The target is a DUF3997 domain-containing protein from Flavobacteriales, and the sequence used here may be just one domain of it. Its binding site is built mostly from strands and loops, with exposed hydrophobic side chains set among charged and polar ones. The binder is a helical minibinder of 81 residues. All structures and binding effects described here come from computation, and none has been measured in a laboratory.

Target sequence: MKKFIYSILASILLSSCFSLYDNGSDTIVDGYEVIWVDLQQSRSLKKGDILIPAYIAAVGYNSKYIYSKQHPLLENSKEKINLSVTNYYIIERTLSFLQDKPVFGPFNKADFEKKCEQLAIDEPEFELTFPN

Starting binder: DDDDDDEGAKRYFEGLRLFKKQGNPALVNEILERPLKRIAEKPGIDGYKRSLVKKLIDYVKNNDDVDLEIVISIIKFILNI

Predicted starting complex, target first:
């Protein structure tokens, strides 16, 4: 049993020699995407530059805004997501790089709800979720 | 296929540049260390390229904010890309 498992692990490790390209992206809308490089906890939201830092847990949007749940990374362990903290962000969608649009956040849940009322974001749904 | 490998490498290096620009050098270094260790263990790598990879790993471990473009250039040399 252990020799068989070691053979499987050895095969996986040899395949991982080519994992320099182990990265991906999930398209949200209008060039907004969630990217990751090698590590799942590197998931960040970008359009051109990164707009919301790792770790993106969930994303939703309407016609004007993108909103996200984010867990910060633990300072004492570079590989761990701090699930005890949930930050919320709101991005105003734009078709132009020439407009200077703020990224709103980080918010706690209560401040996010107040900001949603100010921006007329009714019952925001986070349809895109990412494992952790 | 060389085109697929080149495009994957471009996305990988561009991702690292974005994380460095965001001000997260610890994440950059953690990501870099993983493929460097895999390359160092690659069968058939010649001795001086293996020695160069080990020096690069040491550089990444001992420096919080590496010169990312130099590191990328050396990786490209080692992988012949």
């Amino acid at each position: 049993m252990k020799k068989f498992i070691y053979s499987i692990l050895a095969s996986i490790l040899l395949s991982s020699c080519f994992s320099l390209y182990d990265n991906g992206s999930d398209t949200i809308v209008d060039g907004y995407e969630v990217i990751w490089v090698d590590l799942q906890q590197s998931r960040s939201l970008k359009k051109g530059d990164i707009l919301i830092p790792a770790y993106i847990a969930a994303v939703g949007y309407n016609s004007k805004y993108i909103y996200s749940k984010q867990h910060p990374l633990l300072e004492n362990s570079k590989e761990k997501i701090n699930l005890s903290v949930t930050n919320y962000y709101i991005i105003e969608r734009t078709l132009s790089f020439l407009q200077d649009k703020p990224v709103f956040g980080p918010f706690n849940k209560a401040d996010f709800e107040k900001k949603c009322e100010q921006l007329a974001i009714d019952e925001p749904e986070f349809e895109l979720t990412f494992p952790n | 296929d060389d085109d697929d490998d080149d495009e994957g490498a471009k996305r990988y290096f561009e991702g690292l540049r974005l994380f460095k620009k965001q001000g997260n050098p610890a994440l950059v270094n953690e990501i870099l260390e993983r493929p460097l260790k895999r390359i160092a263990e690659k069968p058939g790598i010649d001795g001086y390229k293996r020695s160069l990879v080990k020096k690069l790993i040491d550089y990444v471990k001992n420096n919080d904010d590496v010169d990312l473009e130099i590191v990328i250039s050396i990786i490209k040399f080692i992988l012949n890309i």

At the outset, the binder's first helix runs from the target's Y21 past V37 to I50 and D49, while its second helix lies against the target's L20, D38, L39 and S42. Each trial is compared with the parent sequence, meaning the best design so far.

The first trial makes F19L, which is predicted to strengthen binding greatly. In the binder's first helix, phenylalanine touches the target's V37, S42 and I50, whereas leucine keeps only V37. Nearby, the binder's Y12 gains contact with the target's D22 and N23 and a hydrogen bond to D38. The smaller side chain may let the helix settle more comfortably. F19L joins the parent sequence.

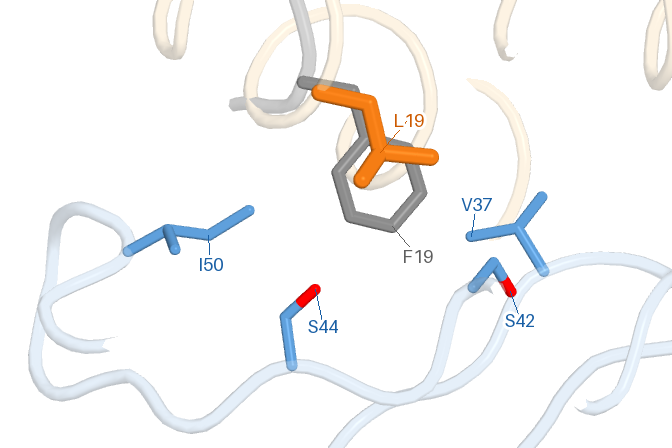
F19L beside the target's V37, S42, S44 and I50, with the old side chain gray, the new one orange and target residues blue. These views use one predicted model apiece and draw its polar contacts as dashes; the description keeps to bonds found in a majority of the models.

Trial 2 combines D5M, R11Q, R34V and I75V, and predicted binding weakens. Valine at binder position 34, in the second helix, still meets the target's D38 and L39 but cannot replace arginine's salt bridge to D38. That is a plausible cost, since the other mutated positions have only marginal contacts. The parent sequence stays.

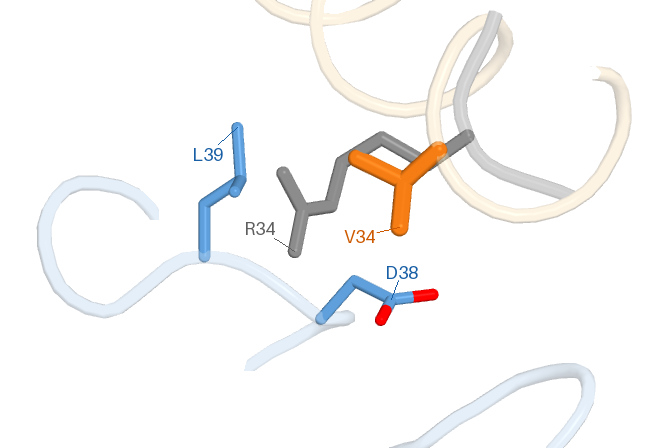
R34V with the target's D38 and L39.

N24Q, in trial 3, leaves predicted binding essentially unchanged. In this binder loop, asparagine grazes the target's L73. The longer glutamine also reaches S44, P53 and A54, but only lightly, and it is not kept.

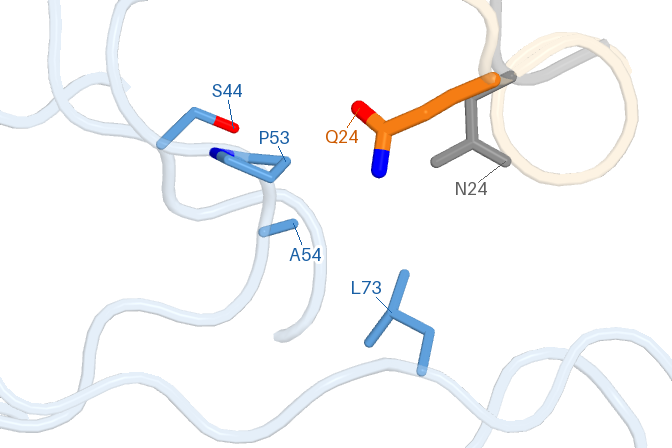
N24Q with the target's S44, P53, A54 and L73.

Trial 4 brings D5E, G8P, G15K and P35L, which together are predicted to strengthen binding. In the first helix, G15 hardly reaches the target's V37. Lysine lays its hydrocarbon stem along the target's I35 and V37 and hydrogen-bonds to N23, a good match for a greasy patch with a polar edge. The binder's L35 rests against the target's L20 and Y21, improving on proline's faint contacts. At binder position 8, proline trades a backbone hydrogen bond to the target's N23 for contact with Y21, while the binder's E5 makes no lasting contact. The credit cannot be divided, and all four are carried forward.

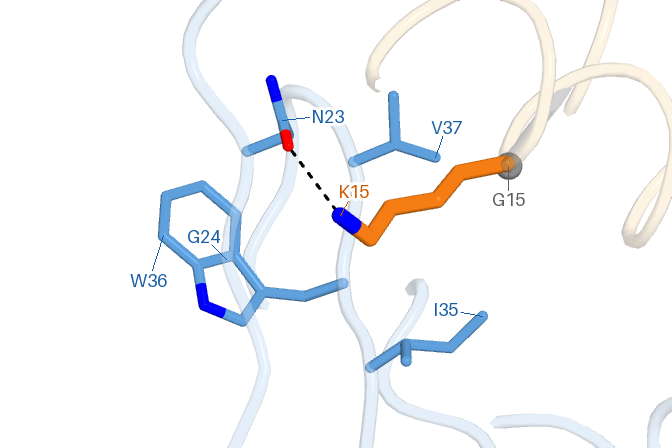
G15K with the target's N23, G24, I35, W36 and V37.

With A9V, L18D, L27M and L35I in trial 5, predicted binding weakens sharply. No reliable binding arrangement emerges, so only the old contacts can guide us. The binder's L18 lies against the target's K46 and I50, and aspartate would put a charge beside that isoleucine, not far from the acidic D49. The other mutations alter side chains facing the target's Y21, S42 and L20, and could also contribute.

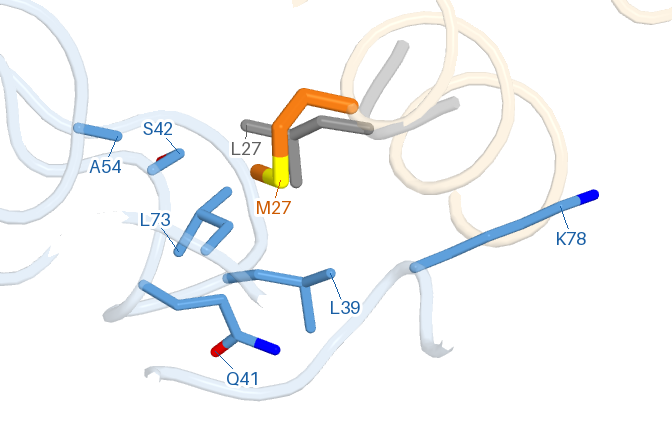
L27M, laid onto the parent's pose, with the target's L39, Q41, S42, A54, L73 and K78.

Trial 6 tests L27F, L35P, I39R and L79T, and the set is predicted to weaken binding greatly. The binder's L35, I39 and L79 all touch the target's L20. Afterward, proline meets the target's D38 and L39 instead, arginine only brushes L20, and threonine loses it. Stripping the hydrophobic cover from that leucine is probably costly, although the binder's F27 also loses contact with the target's S42.

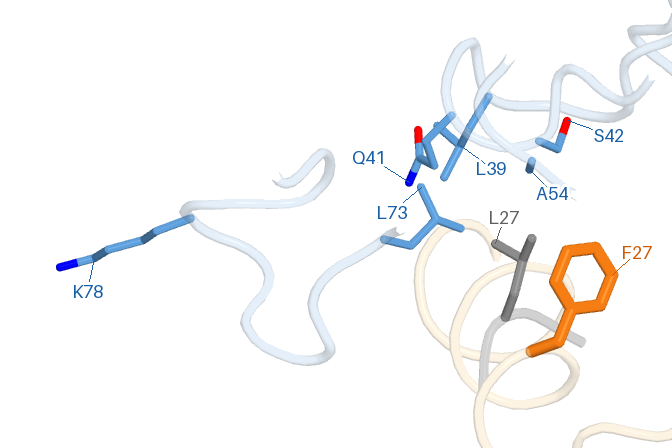
L27F with the target's L39, Q41, S42, A54, L73 and K78.

In trial 7, L18A, A26F, E30D and I31E bring a large predicted loss of binding. The complex cannot be modelled with confidence. Alanine at binder position 18 would struggle to reach the target's K46 and I50, and glutamate at 31 would place an acid against the target's hydrophobic V37 and L39 and acidic D38. Either could explain the result.

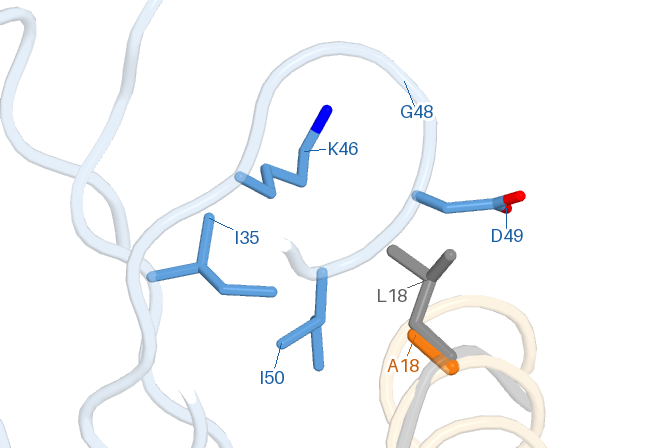
L18A, laid onto the parent's pose, with the target's I35, K46, G48, D49 and I50.

Trial 8 makes S51K, with no appreciable effect on predicted binding. Neither side chain engages the target from this position in the binder's third helix, and serine stays.

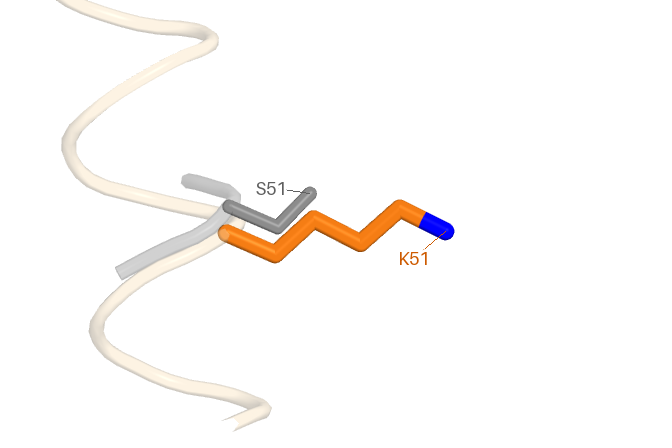
S51K, with no target residue close enough to be drawn.

K15L, L18H, N24Y and L27Y make up trial 9 and are predicted to weaken binding. The new tyrosines reach the target's L73 and the stretch beyond it, hydrogen-bonding to the backbone of L73 and K80. But the binder shifts: its L19 leaves the target's V37, and its K21 no longer lies against D49. Its L15 cannot make lysine's hydrogen bond to the target's N23, and its H18 gives up K46. The new peripheral contacts apparently do not pay for disturbing the first helix.

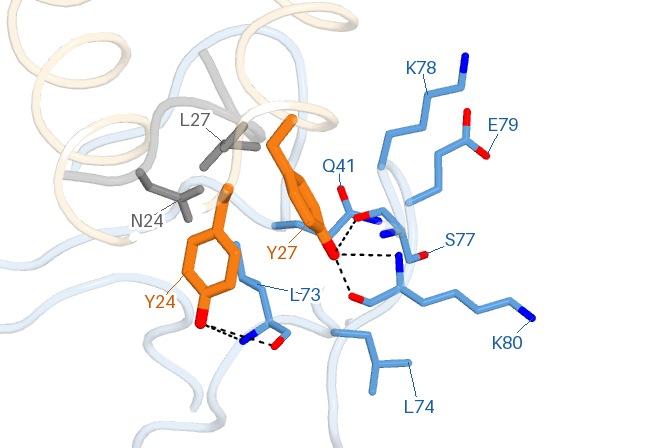
L27Y and N24Y with the target's Q41, L73, L74 and S77 through K80.

Trial 10 introduces A9I, L18I, Q22M and E30R, and predicted binding falls steeply. The contacts do little to explain it. The binder's I9 and I18 keep the old partners, its M22 holds the target's I50 but loses P53, and its R30 removes a like-charge pairing with the target's E79.

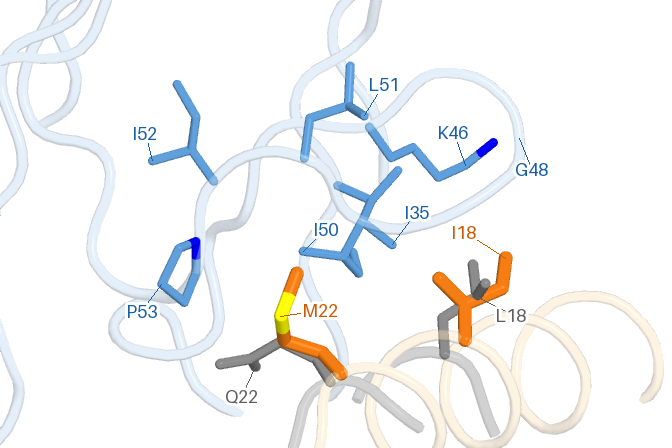
L18I and Q22M with the target's I35, K46, G48 and I50 through P53.

Y12F, K21E, L27E and E30K, in trial 11, are predicted to weaken binding substantially. Without its hydroxyl, binder residue 12 loses the hydrogen bond to the target's D38, along with contact with D22 and N23. At binder position 21, a salt bridge to the target's D49 turns into repulsion. These losses seem to outweigh a new salt bridge from the binder's K30 to the target's E79 and a hydrogen bond from its E27 to the target's S42 backbone.

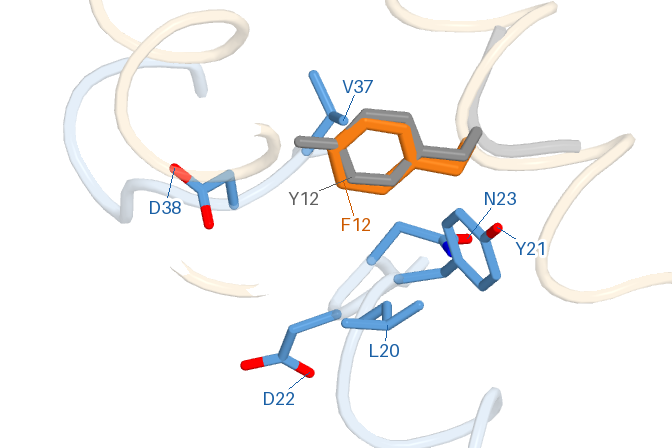
Y12F with the target's L20 through N23, V37 and D38.

For trial 12 the mutations are A9Y, Q22F, E30S and R38I, and binding is predicted to be much weaker. The binder's R38, in the second helix, forms a salt bridge with the target's D38 and a hydrogen bond to the L20 backbone. Isoleucine still touches L20 but can make neither. The binder's F22 now meets the target's D49, while its K21 loses the salt bridge there, so both acids lose a charged partner.

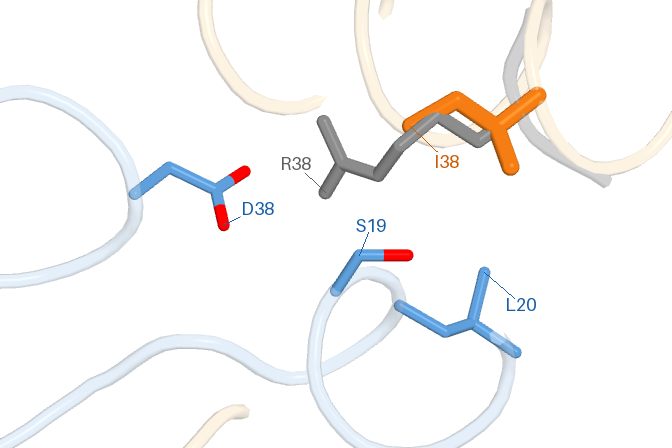
R38I with the target's S19, L20 and D38.

Trial 13 combines P8I, A9W, K15F and E30K, with a large predicted weakening. Phenylalanine at binder position 15 spreads over more of the target, including W36, S42, S44 and I50, but gives up the hydrogen bond to N23. The binder's Y12, flanked by this ring and the new tryptophan, loses its hold on the target's D38. The added bulk may be pushing it out of place.

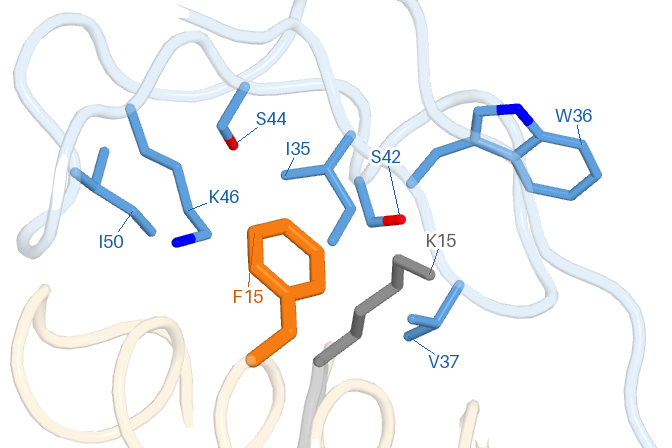
K15F with the target's I35 through V37, S42, S44, K46 and I50.

D4Y, N24Q, E30V and I45L follow in trial 14, and they are predicted to strengthen binding. Valine at binder position 30 only skims the target, but it removes an acid from beside the target's E79. The binder's Q24 now touches the target's P53 and hydrogen-bonds to the A54 backbone, while its Y4 and L45 make no lasting contact. The binder's K15 also gains a hydrogen bond to the target's G24 backbone, and its L19 reaches I50. N24Q was neutral alone, so it appears insufficient by itself. Charge relief may help, though it did not rescue earlier combinations. All four enter the parent sequence.

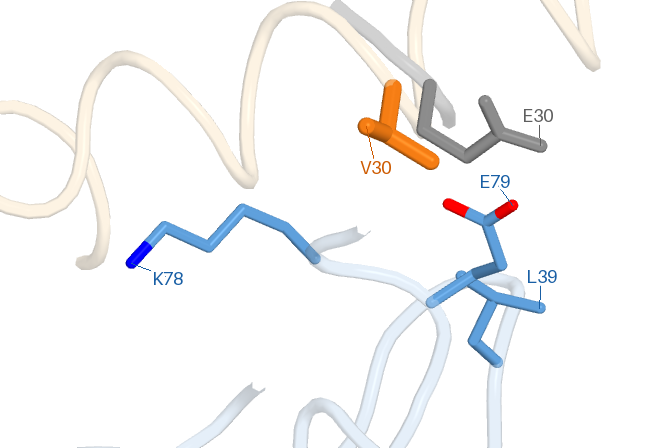
E30V with the target's L39, K78 and E79.

Trial 15 tries P8I, L18Y, K21H and R34Y, which are predicted to weaken binding severely. No dependable model of the complex results. The binder's K21 and R34 had supplied salt bridges to the target's D49 and D38, and neither replacement is likely to reproduce them. Tyrosine may also fit poorly against the target's K46 and I50.

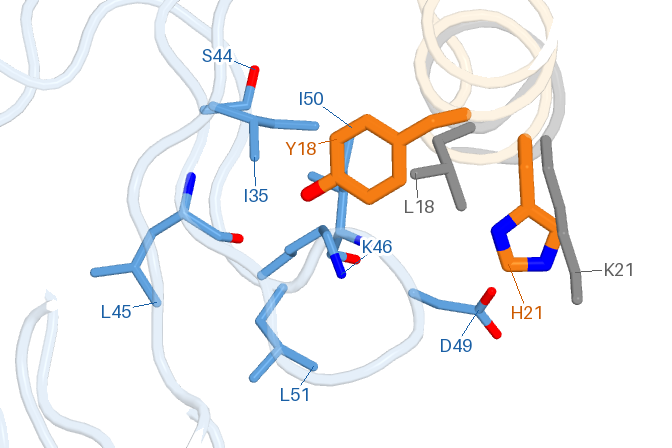
L18Y and K21H, laid onto the parent's pose, with the target's I35, S44 through K46 and D49 through L51.

With K15M, L18G, Q24M and R38H in trial 16, predicted binding is far weaker. The methionines keep the old packing but lose hydrogen bonds to the target's N23, G24 and A54. Glycine scarcely reaches the target's I50, and histidine loses arginine's bonds to L20 and D38. The binder's Y12 also lets go of the target's D38. Filling the same space seems insufficient where polar partners are waiting.

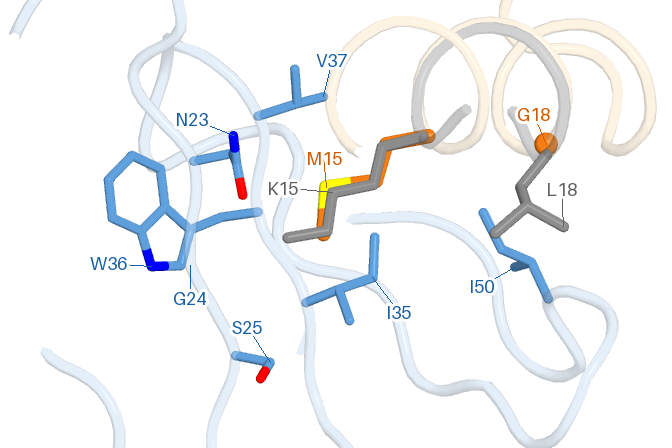
K15M and L18G with the target's N23 through S25, I35 through V37 and I50.

V30I, in trial 17, is predicted to leave binding about the same. Isoleucine sits more firmly against the target's K78 and E79, but extra hydrocarbon presumably earns little beside charged residues. Valine stays.

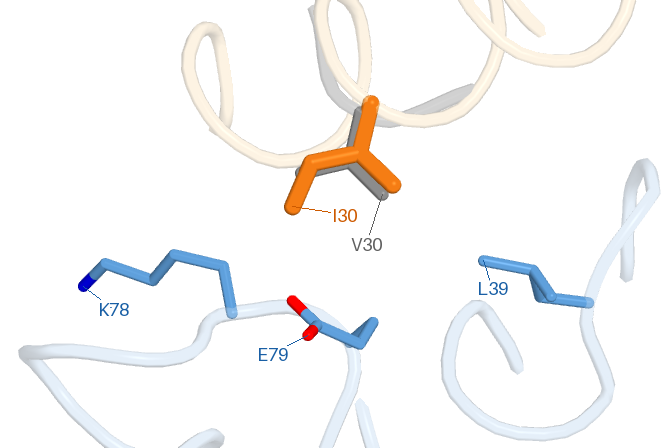
V30I with the target's L39, K78 and E79.

Trial 18 makes F13I, L18M, L19V and L27I, and binding is predicted to weaken. The binder's M18 keeps its contacts, and its I27 exchanges the target's K78 for Q41. However, its I13 loses the target's Y21, and its V19 makes only glancing contact with V37 and I50. Leucine may be the best-fitting size at position 19, between phenylalanine and valine, though valine is not tested alone.

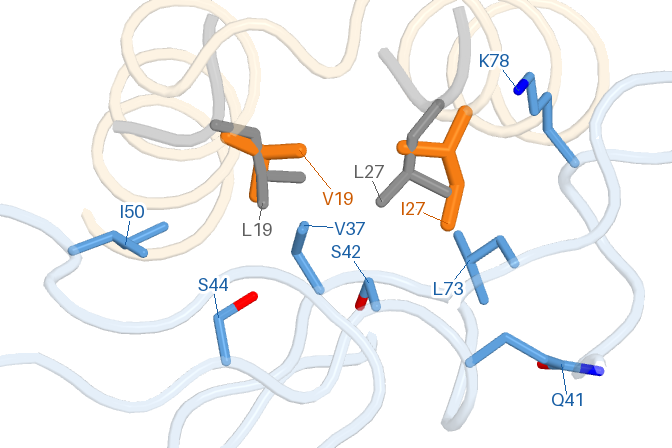
L27I and L19V with the target's V37, Q41, S42, S44, I50, L73 and K78.

In trial 19, P8F makes no clear difference to predicted binding. Phenylalanine keeps contact with the target's Y21, adds F18 and forms a backbone hydrogen bond to N23, while the binder's F13 loses Y21. These changes may cancel, and proline stays.

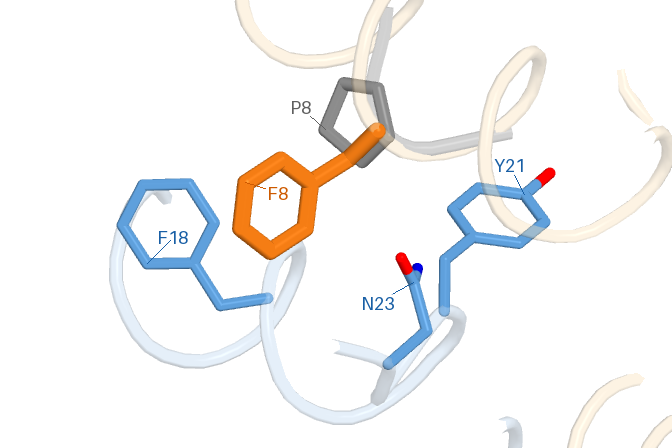
P8F with the target's F18, Y21 and N23.

The best design overall comes from trial 14 and carries D4Y, D5E, G8P, G15K, F19L, N24Q, E30V, P35L and I45L. Its interface is modelled with confidence, and it is predicted to bind far more strongly than the starting design.

Final binder: DDDYEDEPAKRYFEKLRLLKKQGQPALVNVILERLLKRIAEKPGLDGYKRSLVKKLIDYVKNNDDVDLEIVISIIKFILNI

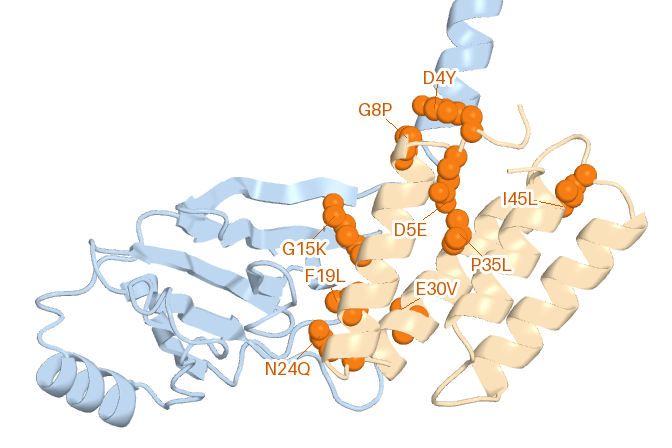
The whole final complex, with the target pale blue, the binder pale orange and side chains that differ from the start shown as orange spheres.

The predictions favor a binder that covers this target's hydrophobic residues with moderately sized side chains while satisfying the polar groups around them. The clearest preference is for leucine over phenylalanine at binder position 19, facing the target's V37 and I50. The rest is inferred mostly from grouped mutations. The binder's L18 suits the target's K46 and I50, its I31 suits V37, and its L35 and I39 cover L20. Its L27 fits beside the target's S42 and L73, and its P8, A9 and F13 surround Y21.

On the polar side, the predictions favor the binder's Y12, R34 and R38 around the target's D38, its K21 opposite D49, and its K15 reaching over I35 and V37 to N23 and G24. The binder's Q24 and V30 belong to the best combination, though neither is shown to help alone. The changes to avoid are those that remove these hydrogen bonds and salt bridges, put acids beside the target's acids, or uncover its L20. Every trial that enlarges the binder's A9 or replaces its L18 or L27 is predicted to weaken binding, so those are best left as they are.